# Editing an antibody against a bacterial nucleotidyltransferase domain-containing protein

The target is a bacterial nucleotidyltransferase domain-containing protein, or one domain of it: MELLIEKAAQALRAAGAREVYIFGSAAKGILREDSDIDFAVSGLPPEKFFRAMGEVGDIVRRNIDLVDLAEINSLTQYLQEEGELQRVA

The starting antibody Fv, numbered sequentially along each chain: VH: EVQLLESGGGLVQPGGSLRLSCAASGFTFSDSWMSWVRQAPGKGLEWVSSILLDDDDTYYADSVKGRFTISRDNSKNTLYLQMNSLRAEDTAVYYCARDRSVDIYDDYAMYVWGQGTTVTVSS VL: QAVLTQPASLSASPGASASLTCTLRSGISVRIKSIYWYQQKPGSPPQYLLRYSSDSDKQQGSGVPSRFSGSKDASANAGILLISGLQSEDEADYYCMIIHDISLVFGGGTKLTVL

Backbone model:
């Protein structure tokens, strides 16, 4: 699992993400085989977002969420305030 | 040893153009993001532009959008900055900097800088 | 309001410690920002010092002495560069930098004088 997260982080970096994080169960070390993997990024160009999400999904071979930390909403504010993010790149 | 050498600075009138170059060596240029940062006389650092792995992925500070164009030639290990419609406030030392690479373990931001090239925009 | 605010100057004695702050604008949380630090001496380009994201996620620049360290003060919404055991060669301008959206943003810089 750590190697797949590493490869996904490399793909996000290559797409232009300046910082890459995981959160949720993957960040807490309780990720199950069928769990979604939650990624968050900063600096990723908006036009690259959906392609990057597809590439990461192909790498980890499961459903993923990809959150843009530049967006201001209840989720990104929660992630920033509560320290739920683990930086992986 | 990683080295960056800027050139192409000089004196130019407002409205004029200059093209800066940055020759790179000592690292895999094609795997690295590159940036331009400028510093006006007696002032602080100001990010100007960044380029990812090719000319399709470029970013600019608002102060230079539409006037400056960053580009790279990976076969020559060279970074460029085409500066058009120059203004007095563009007067600065322009530094080229190696940003991070696609290798996530090489996670520096602008950790190698050139010596700079001076651009003076004056009547 | 500036994205990053640094005090214009700071003085400290040889052998003492200096704590240089980099305060983020309201609406940008230091908790999720990596804070990058650069040193610049007169007539020279900036040099990368370190990055601090958290105690478990930080990086010292090559050849940068361990007396340079980073931290955060979440209550002040600020990154901090600590320089302990100050030496005369530490007299320089110090800049913080963050990634904000797709941009890189520098603070205005702090001139550190070692008296």
């Amino acid at each position: 699992m750590e190697l797949l997260i590493e490869k996904a982080a490399q793909a996000l970096r290559a797409a232009g993400a300046r910082e890459v994080y995981i959160f949720g169960s993957a960040a807490k070390g309780i990720l199950r085989e069928d769990s979604d993997i939650d990624f968050a990024v900063s600096g990723l160009p908006p036009e690259k977002f959906f392609r990057a999400m597809g590439e990461v999904g192909d790498i980890v071979r499961r459903n993923i969420d990809l959150v843009d930390l530049a967006e201001i909403n209840s989720l990104t504010q929660y992630l920033q305030e509560e320290g739920e993010l683990q930086r992986v790149a | 040893e990683v080295q960056l050498l800027e050139s192409g600075g000089g004196l130019v009138q407002p409205g004029g153009s200059l093209r800066l170059s940055c020759a790179a060596s000592g690292f895999t240029f094609s795997d690295s993001w590159m940036s331009w940062v400028r510093q006006a006389p007696g002032k602080g650092l100001e990010w100007v532009s960044s380029i990812l792995l090719d000319d399709d992925d470029t970013y600019y500070a608002d102060s230079v959008k539409g006037r400056f164009t960053i580009s790279r030639d990976n076969s020559k290990n060279t970074l460029y900055l085409q500066m058009n419609s120059l203004r007095a406030e563009d007067t600065a030392v322009y530094y080229c900097a190696r940003d991070r690479s696609v290798d996530i373990y090489d996670d520096y931001a602008m950790y190698v800088w050139g010596q700079g090239t001076t651009v003076t925009v004056s009547s | 309001q500036a994205v990053l605010t640094q005090p214009a100057s700071l003085s400290a004695s040889p052998g003492a410690s200096a704590s240089l702050t980099c305060t983020l604008r309201s609406g940008i949380s230091v908790r999720i920002k990596s804070i990058y630090w650069y040193q610049q001496k007169p007539g020279s380009p900036p040099q990368y010092l370190l990055r601090y994201s958290s105690d478990s996620d930080k990086q010292q620049g090559s050849g940068v002495p361990s007396r340079f360290s980073g931290s955060k003060d979440a209550s002040a919404n600020a990154g901090i560069l600590l320089i302990s055991g100050l030496q005369s060669e530490d007299e320089a301008d110090y800049y913080c930098m963050i990634i904000h959206d797709i941009s890189l943003v520098f603070g205005g810089g702090t001139k550190l004088t070692v008296l």

All structures and binding outcomes here are computed predictions, and none was measured in the laboratory.

## VH D99Q

VH D99, in CDR-H3, forms a salt bridge with target R18. What happens when glutamine takes its place?

The mutant scores far below the starting design, which remains the running best. It yields no reliable pose, but the likely problem is that a neutral amide cannot balance the arginine's positive charge.

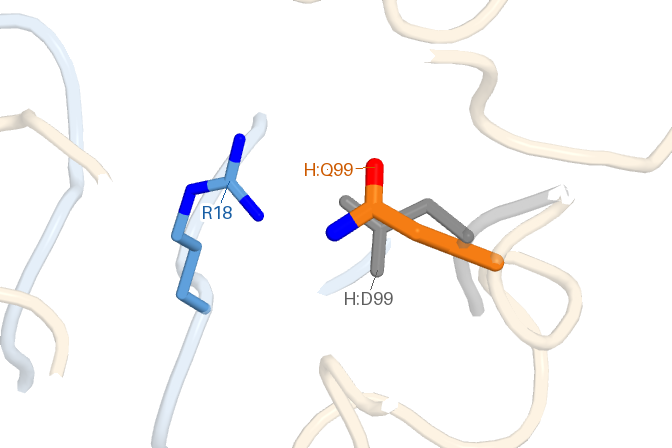
VH D99Q overlaid on the earlier pose beside target R18, with the old side chain gray, the new one orange and the target blue. Throughout, dashed lines are the polar contacts of just the one model drawn; only those that persist from model to model count as bonds in the text.

## VH D99G

How does glycine fare in place of the same salt-bridging aspartate?

Predicted binding is much weaker, and the pose is again uncertain. Since a long polar side chain and no side chain both fare badly, the missing charge opposite target R18 seems a better explanation than size.

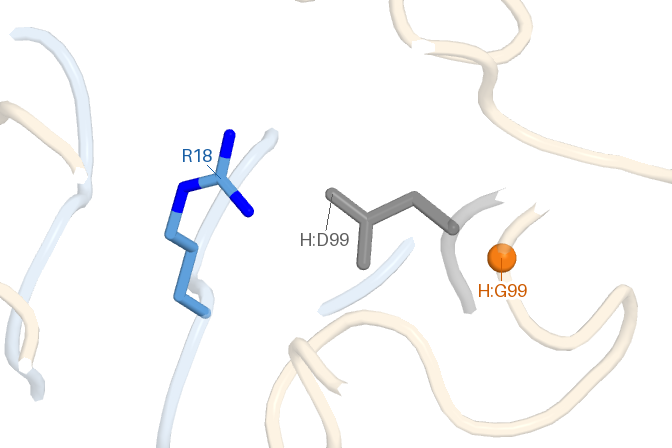
VH D99G overlaid on the earlier pose beside target R18.

## VH L52I + VL I102M + VL L104I

VH L52 in CDR-H2 grazes target G16. In CDR-L3, VL I102 brushes target R18, G43, L44 and P45, while VL L104 rests against R18. What comes of exchanging them for other hydrophobic residues?

The combination is predicted to be very damaging, and no dependable contacts can be read. Isoleucine branches closer to the backbone than leucine, so shape may matter, but no single edit can be blamed.

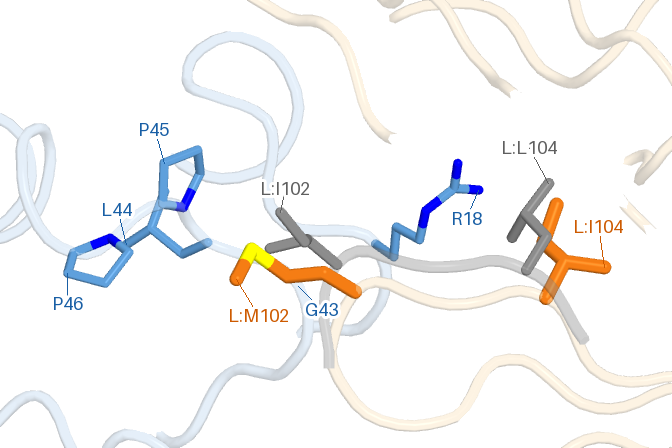
VL I102M and VL L104I with target R18 and G43 through P46.

## VH W33Q + VH D107Y + VL D57Y

VH W33 in CDR-H1 lies against target R13, G16 and R18. VH D107 in CDR-H3 and VL D57 in CDR-L2 form salt bridges with target R87. What if the tryptophan becomes glutamine and both acids become tyrosine?

This mutant scores far below the running best and cannot be placed reliably. Losing the broad ring, the negative charges or both could account for that.

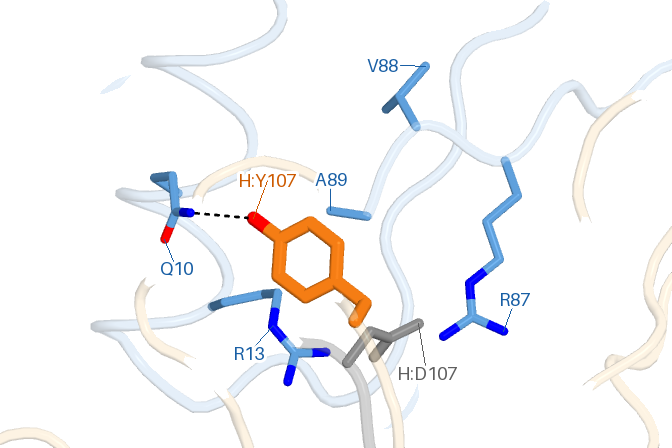
VH D107Y with target Q10, R13, R87, V88 and A89.

## VL D101P

VL D101 in CDR-L3 touches target A70 and makes a backbone-to-backbone hydrogen bond with target G43. What does proline do here?

The edit is predicted to be tolerated, with no clear gain, and is not kept. Proline only skims G43, while VL I32 gains a backbone hydrogen bond to target Q80 and loses its packing with target L85. The lost contacts may be minor or offset by the new bond.

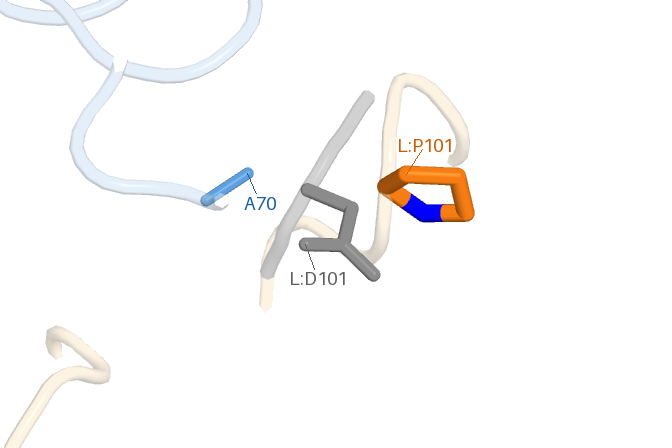
VL D101P beside target A70.

## VL I99P

VL I99, also in CDR-L3, sits against target R18 and E19. How does proline fare at this position?

Predicted binding is about the same, so the running best stands. Proline keeps the R18 contact but not the one with E19. VH S50 also loses its hydrogen bond to R18, and VL D57 its packing with target R87. The contacts do not explain why these losses cost so little.

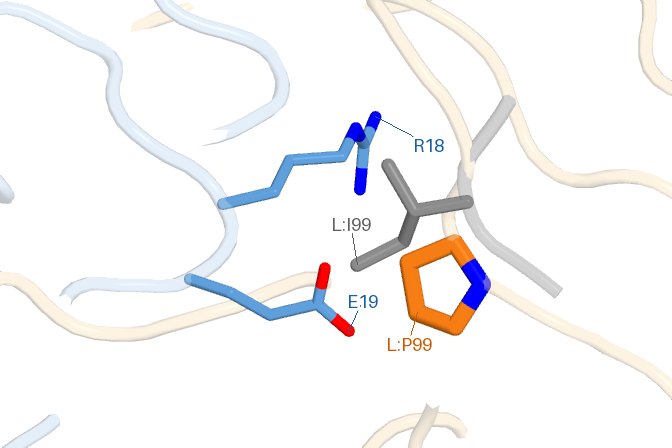
VL I99P with target R18 and E19.

## VL L104G

What follows when VL L104, which leans on target R18, is reduced to glycine?

The edit is predicted to diminish binding sharply, leaving no trustworthy pose. Leucine probably supports the arginine's long side chain, and glycine may also loosen CDR-L3.

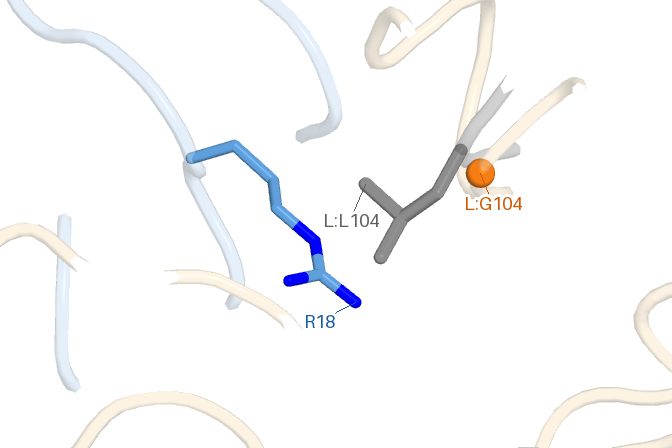
VL L104G beside target R18.

## VH S101Y

VH S101 in CDR-H3 makes a backbone hydrogen bond to target R13. What is the effect of tyrosine there?

It is predicted to destabilize the complex greatly, and no convincing arrangement emerges. Tyrosine has the same backbone groups, so its bulk is the likely trouble, perhaps crowding the interface or reshaping the loop.

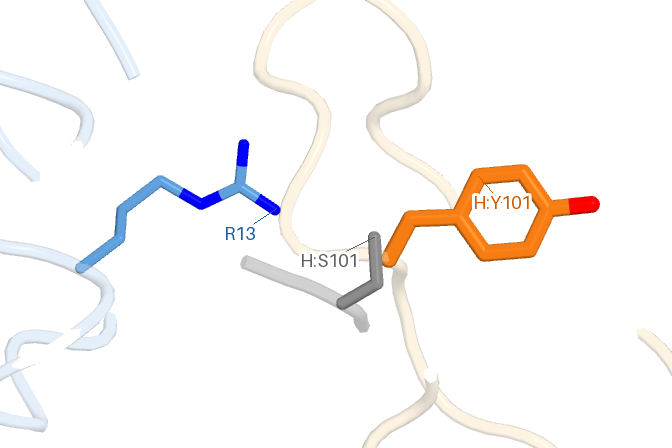
VH S101Y beside target R13.

## VL R51Y

VL R51, a framework residue, lies against target R87, which is also positively charged. What changes with tyrosine in its place?

Predicted binding is much stronger, and this mutant becomes the running best. Tyrosine still contacts R87, probably preserving the packing while removing the repulsion. VL S34 trades its hydrogen bond to target E19 for bonds to target Y21 and R87, VL I32 gains contact with target L79, and VH D107 loses its salt bridge to R87.

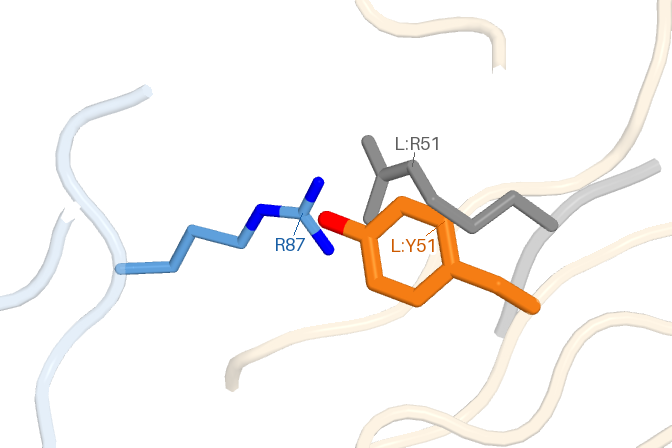
VL R51Y beside target R87.

## VH Y59H + VL S34I + VL I99P

VH Y59 in CDR-H2 rests on target P45, VL S34 in CDR-L1 hydrogen-bonds to target Y21 and R87, and VL I99 now touches target R18, E19 and S42. How do histidine, isoleucine and proline compare?

Together they are predicted to boost binding, and all three join VL R51Y in the running best. VH H59 only grazes P45, VL I34 lies against E19 and R87, and VL P99 contacts E19.

Elsewhere, VH L52 settles against target G16, VL R31 bonds to the backbone of target L79, and the VL I32 backbone bonds to Y21. VH R100 loses packing with R18, and VH I104 loses contact with target A9 and a backbone bond to target Q10.

The new isoleucine may suit the nonpolar stems of E19 and R87. Proline alone was neutral in the starting design, but the gain cannot be assigned to any one edit.

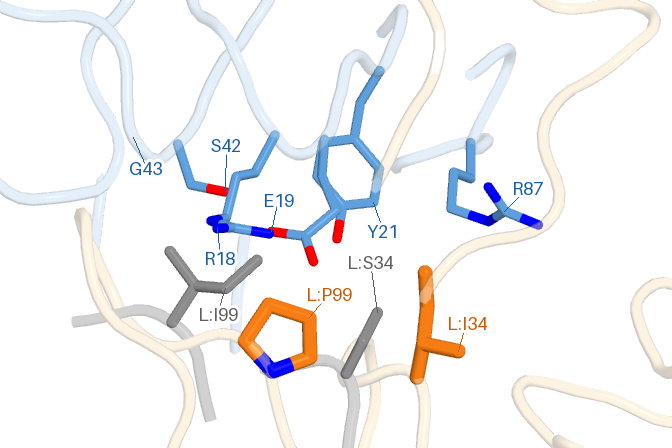
VL I99P and VL S34I with target R18, E19, Y21, S42, G43 and R87.

## VH R100D

VH R100 in CDR-H3 sits near the positive charges of target R13 and R87, touches R13 and hydrogen-bonds to the backbone of target R18. What does reversing its charge do?

The mutant scores below the running best. Aspartate still touches R13 and trades the backbone bond for a salt bridge to R18, while VL K33 pairs with target E19 and VL S29 meets target Q80. However, the VH D107 salt bridge to R13, the VL Y51 hydrogen bond to R87 and the VH L52 contact with target G16 disappear. These losses apparently outweigh the new charge pairs.

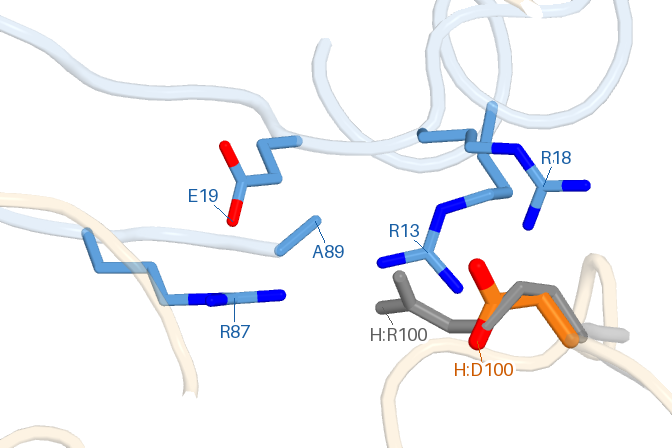
VH R100D with target R13, R18, E19, R87 and A89.

## VH L52T + VH D103K + VH I104T

VH L52 contacts target G16. In CDR-H3, VH D103 brushes target Q10, and VH I104 lies along the helix at target E6 and Q10. What happens with threonines for the hydrophobic residues and lysine for the acid?

Predicted binding is far weaker. VH T52 and VH K103 make no lasting target contact, and VH T104 only skims Q10 and target R13. VH W33 loses its packing with R13, and the hydrogen bonds from VH S50 to target R18 and VH Y105 to E6 vanish. Reduced hydrophobic packing is a plausible cause, though the charge reversal may contribute.

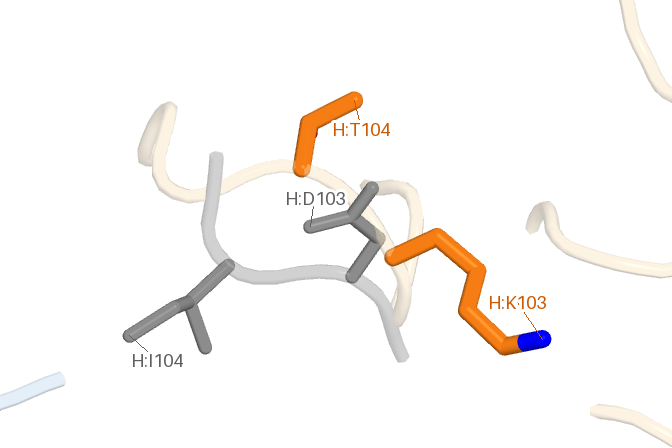
VH I104T and VH D103K, with the previous binder overlaid on the new pose.

## VH Y105F

VH Y105 in CDR-H3 hydrogen-bonds to target E6. How much does its hydroxyl matter?

Removing it is predicted to be tolerated, and the running best is unchanged. Phenylalanine rests against E6, and VH I104 gains contact with target A89, so packing may make up for the bond.

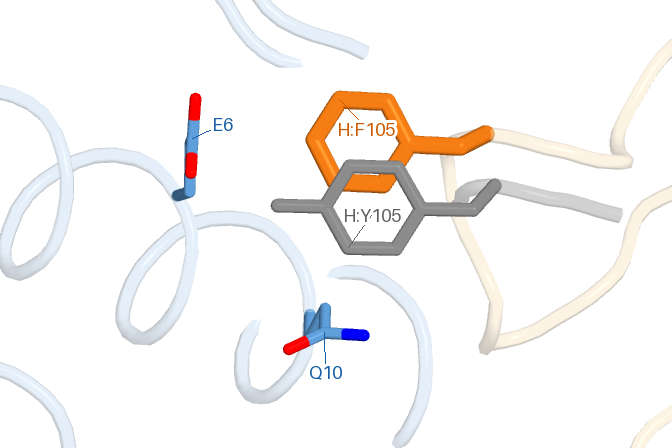
VH Y105F with target E6 and Q10.

## VL R31N + VL D57N + VL I102N

VL R31 in CDR-L1 hydrogen-bonds to the target backbone at L79, Q80, E81 and G83 and lies against E81 and E82. VL D57 pairs with target R87, and VL I102 touches target G43. What if all become asparagine?

The edits are predicted to diminish binding greatly. VL N31 and VL N102 hold no consistent contact and VL N57 scarcely reaches R87, although VH I104 gains contact with target A89. Asparagine probably lacks the reach, charge and hydrophobic surface of the respective originals, but these effects cannot be separated.

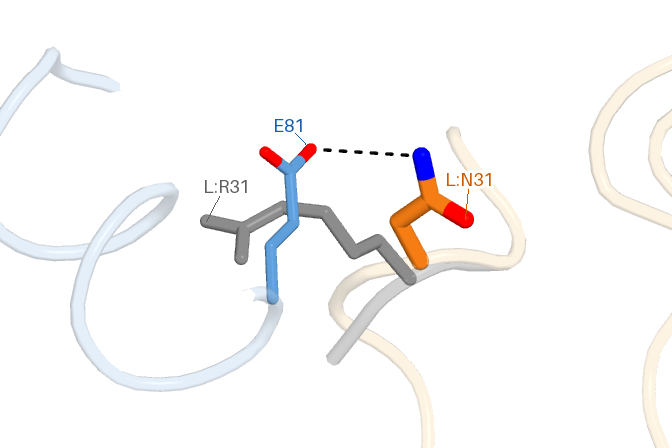
VL R31N beside target E81, with the previous binder overlaid on the new pose.

## VH D57G + VH D99G + VL P99R

VH D57 in CDR-H2 forms a salt bridge with target K48, VH D99 pairs with target R18, and VL P99 touches target E19. How do glycines for the acids and arginine for the proline fare?

The mutant scores far below the running best, with its pose unresolved. VH D99G was very damaging alone in the starting design and may suffice to explain this. The effects of the other edits remain unknown.

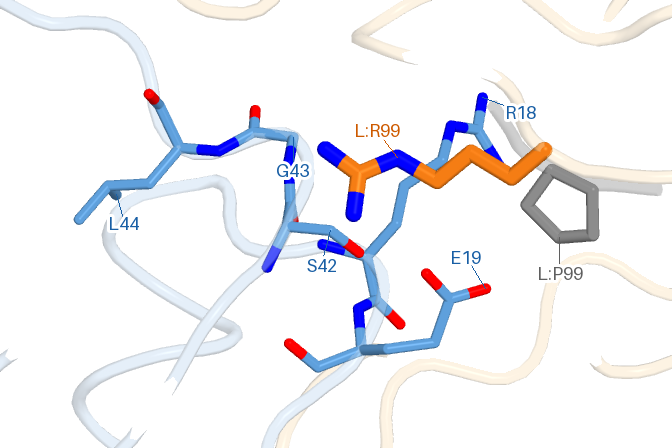
VL P99R overlaid on the earlier pose with target R18, E19, S42, G43 and L44.

## VH D57T + VH D99N + VH I104Y

What if the same acids facing target K48 and R18 become threonine and asparagine, while VH I104, against target E6 and Q10, becomes tyrosine?

The set is predicted to destabilize the complex severely, and its contacts cannot be assigned. Asparagine resembles aspartate without the charge, so the result fits a need for an acid at VH position 99, though the other edits may contribute.

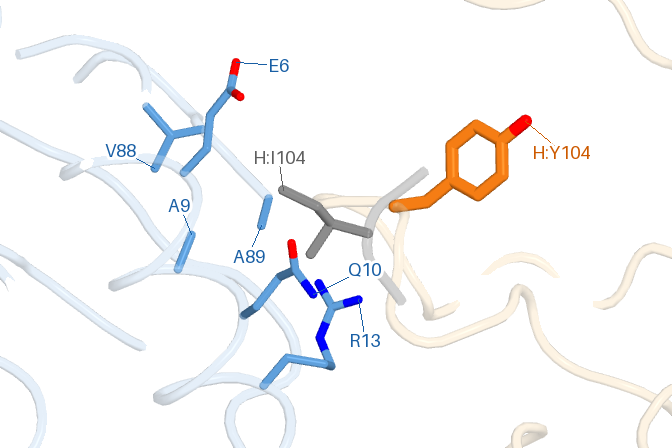
VH I104Y overlaid on the earlier pose with target E6, A9, Q10, R13, V88 and A89.

## The resulting design and what the predictions favor

The overall best carries VH Y59H + VL S34I + VL R51Y + VL I99P: VH: EVQLLESGGGLVQPGGSLRLSCAASGFTFSDSWMSWVRQAPGKGLEWVSSILLDDDDTHYADSVKGRFTISRDNSKNTLYLQMNSLRAEDTAVYYCARDRSVDIYDDYAMYVWGQGTTVTVSS VL: QAVLTQPASLSASPGASASLTCTLRSGISVRIKIIYWYQQKPGSPPQYLLYYSSDSDKQQGSGVPSRFSGSKDASANAGILLISGLQSEDEADYYCMIPHDISLVFGGGTKLTVL

It scores far above the starting design, and its interface is predicted with moderate confidence.

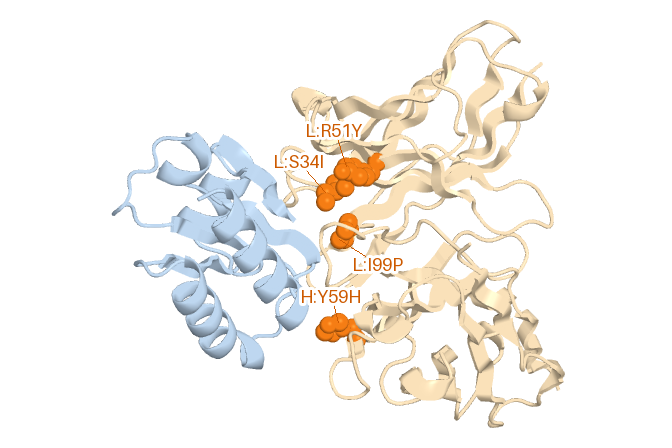
The whole final complex, with the target pale blue, the binder pale orange and side chains that differ from the start as orange spheres.

The predictions favor a binder fitted around the target's arginines. Target R18 calls for an acid at VH D99 and hydrophobic support from VL L104, with VH W33 and VH S50 alongside. Target R87 prefers a neutral tyrosine to arginine at VL position 51, the clearest single gain, with hydrophobic VL I34 and acidic VL D57 nearby. Near target R13, the predictions favor a small VH S101, and arginine over aspartate at VH position 100, so like charges must be judged case by case.

Combined edits suggest, less firmly, keeping VL R31 long enough to reach the target backbone, VH L52 and VH I104 hydrophobic, and VH D57 acidic opposite target K48. There is room for proline at VL positions 99 and 101 and for phenylalanine at VH position 105. The predictions argue most clearly against neutralizing VH D99, stripping the side chain from VL L104 and putting a bulky ring at VH S101.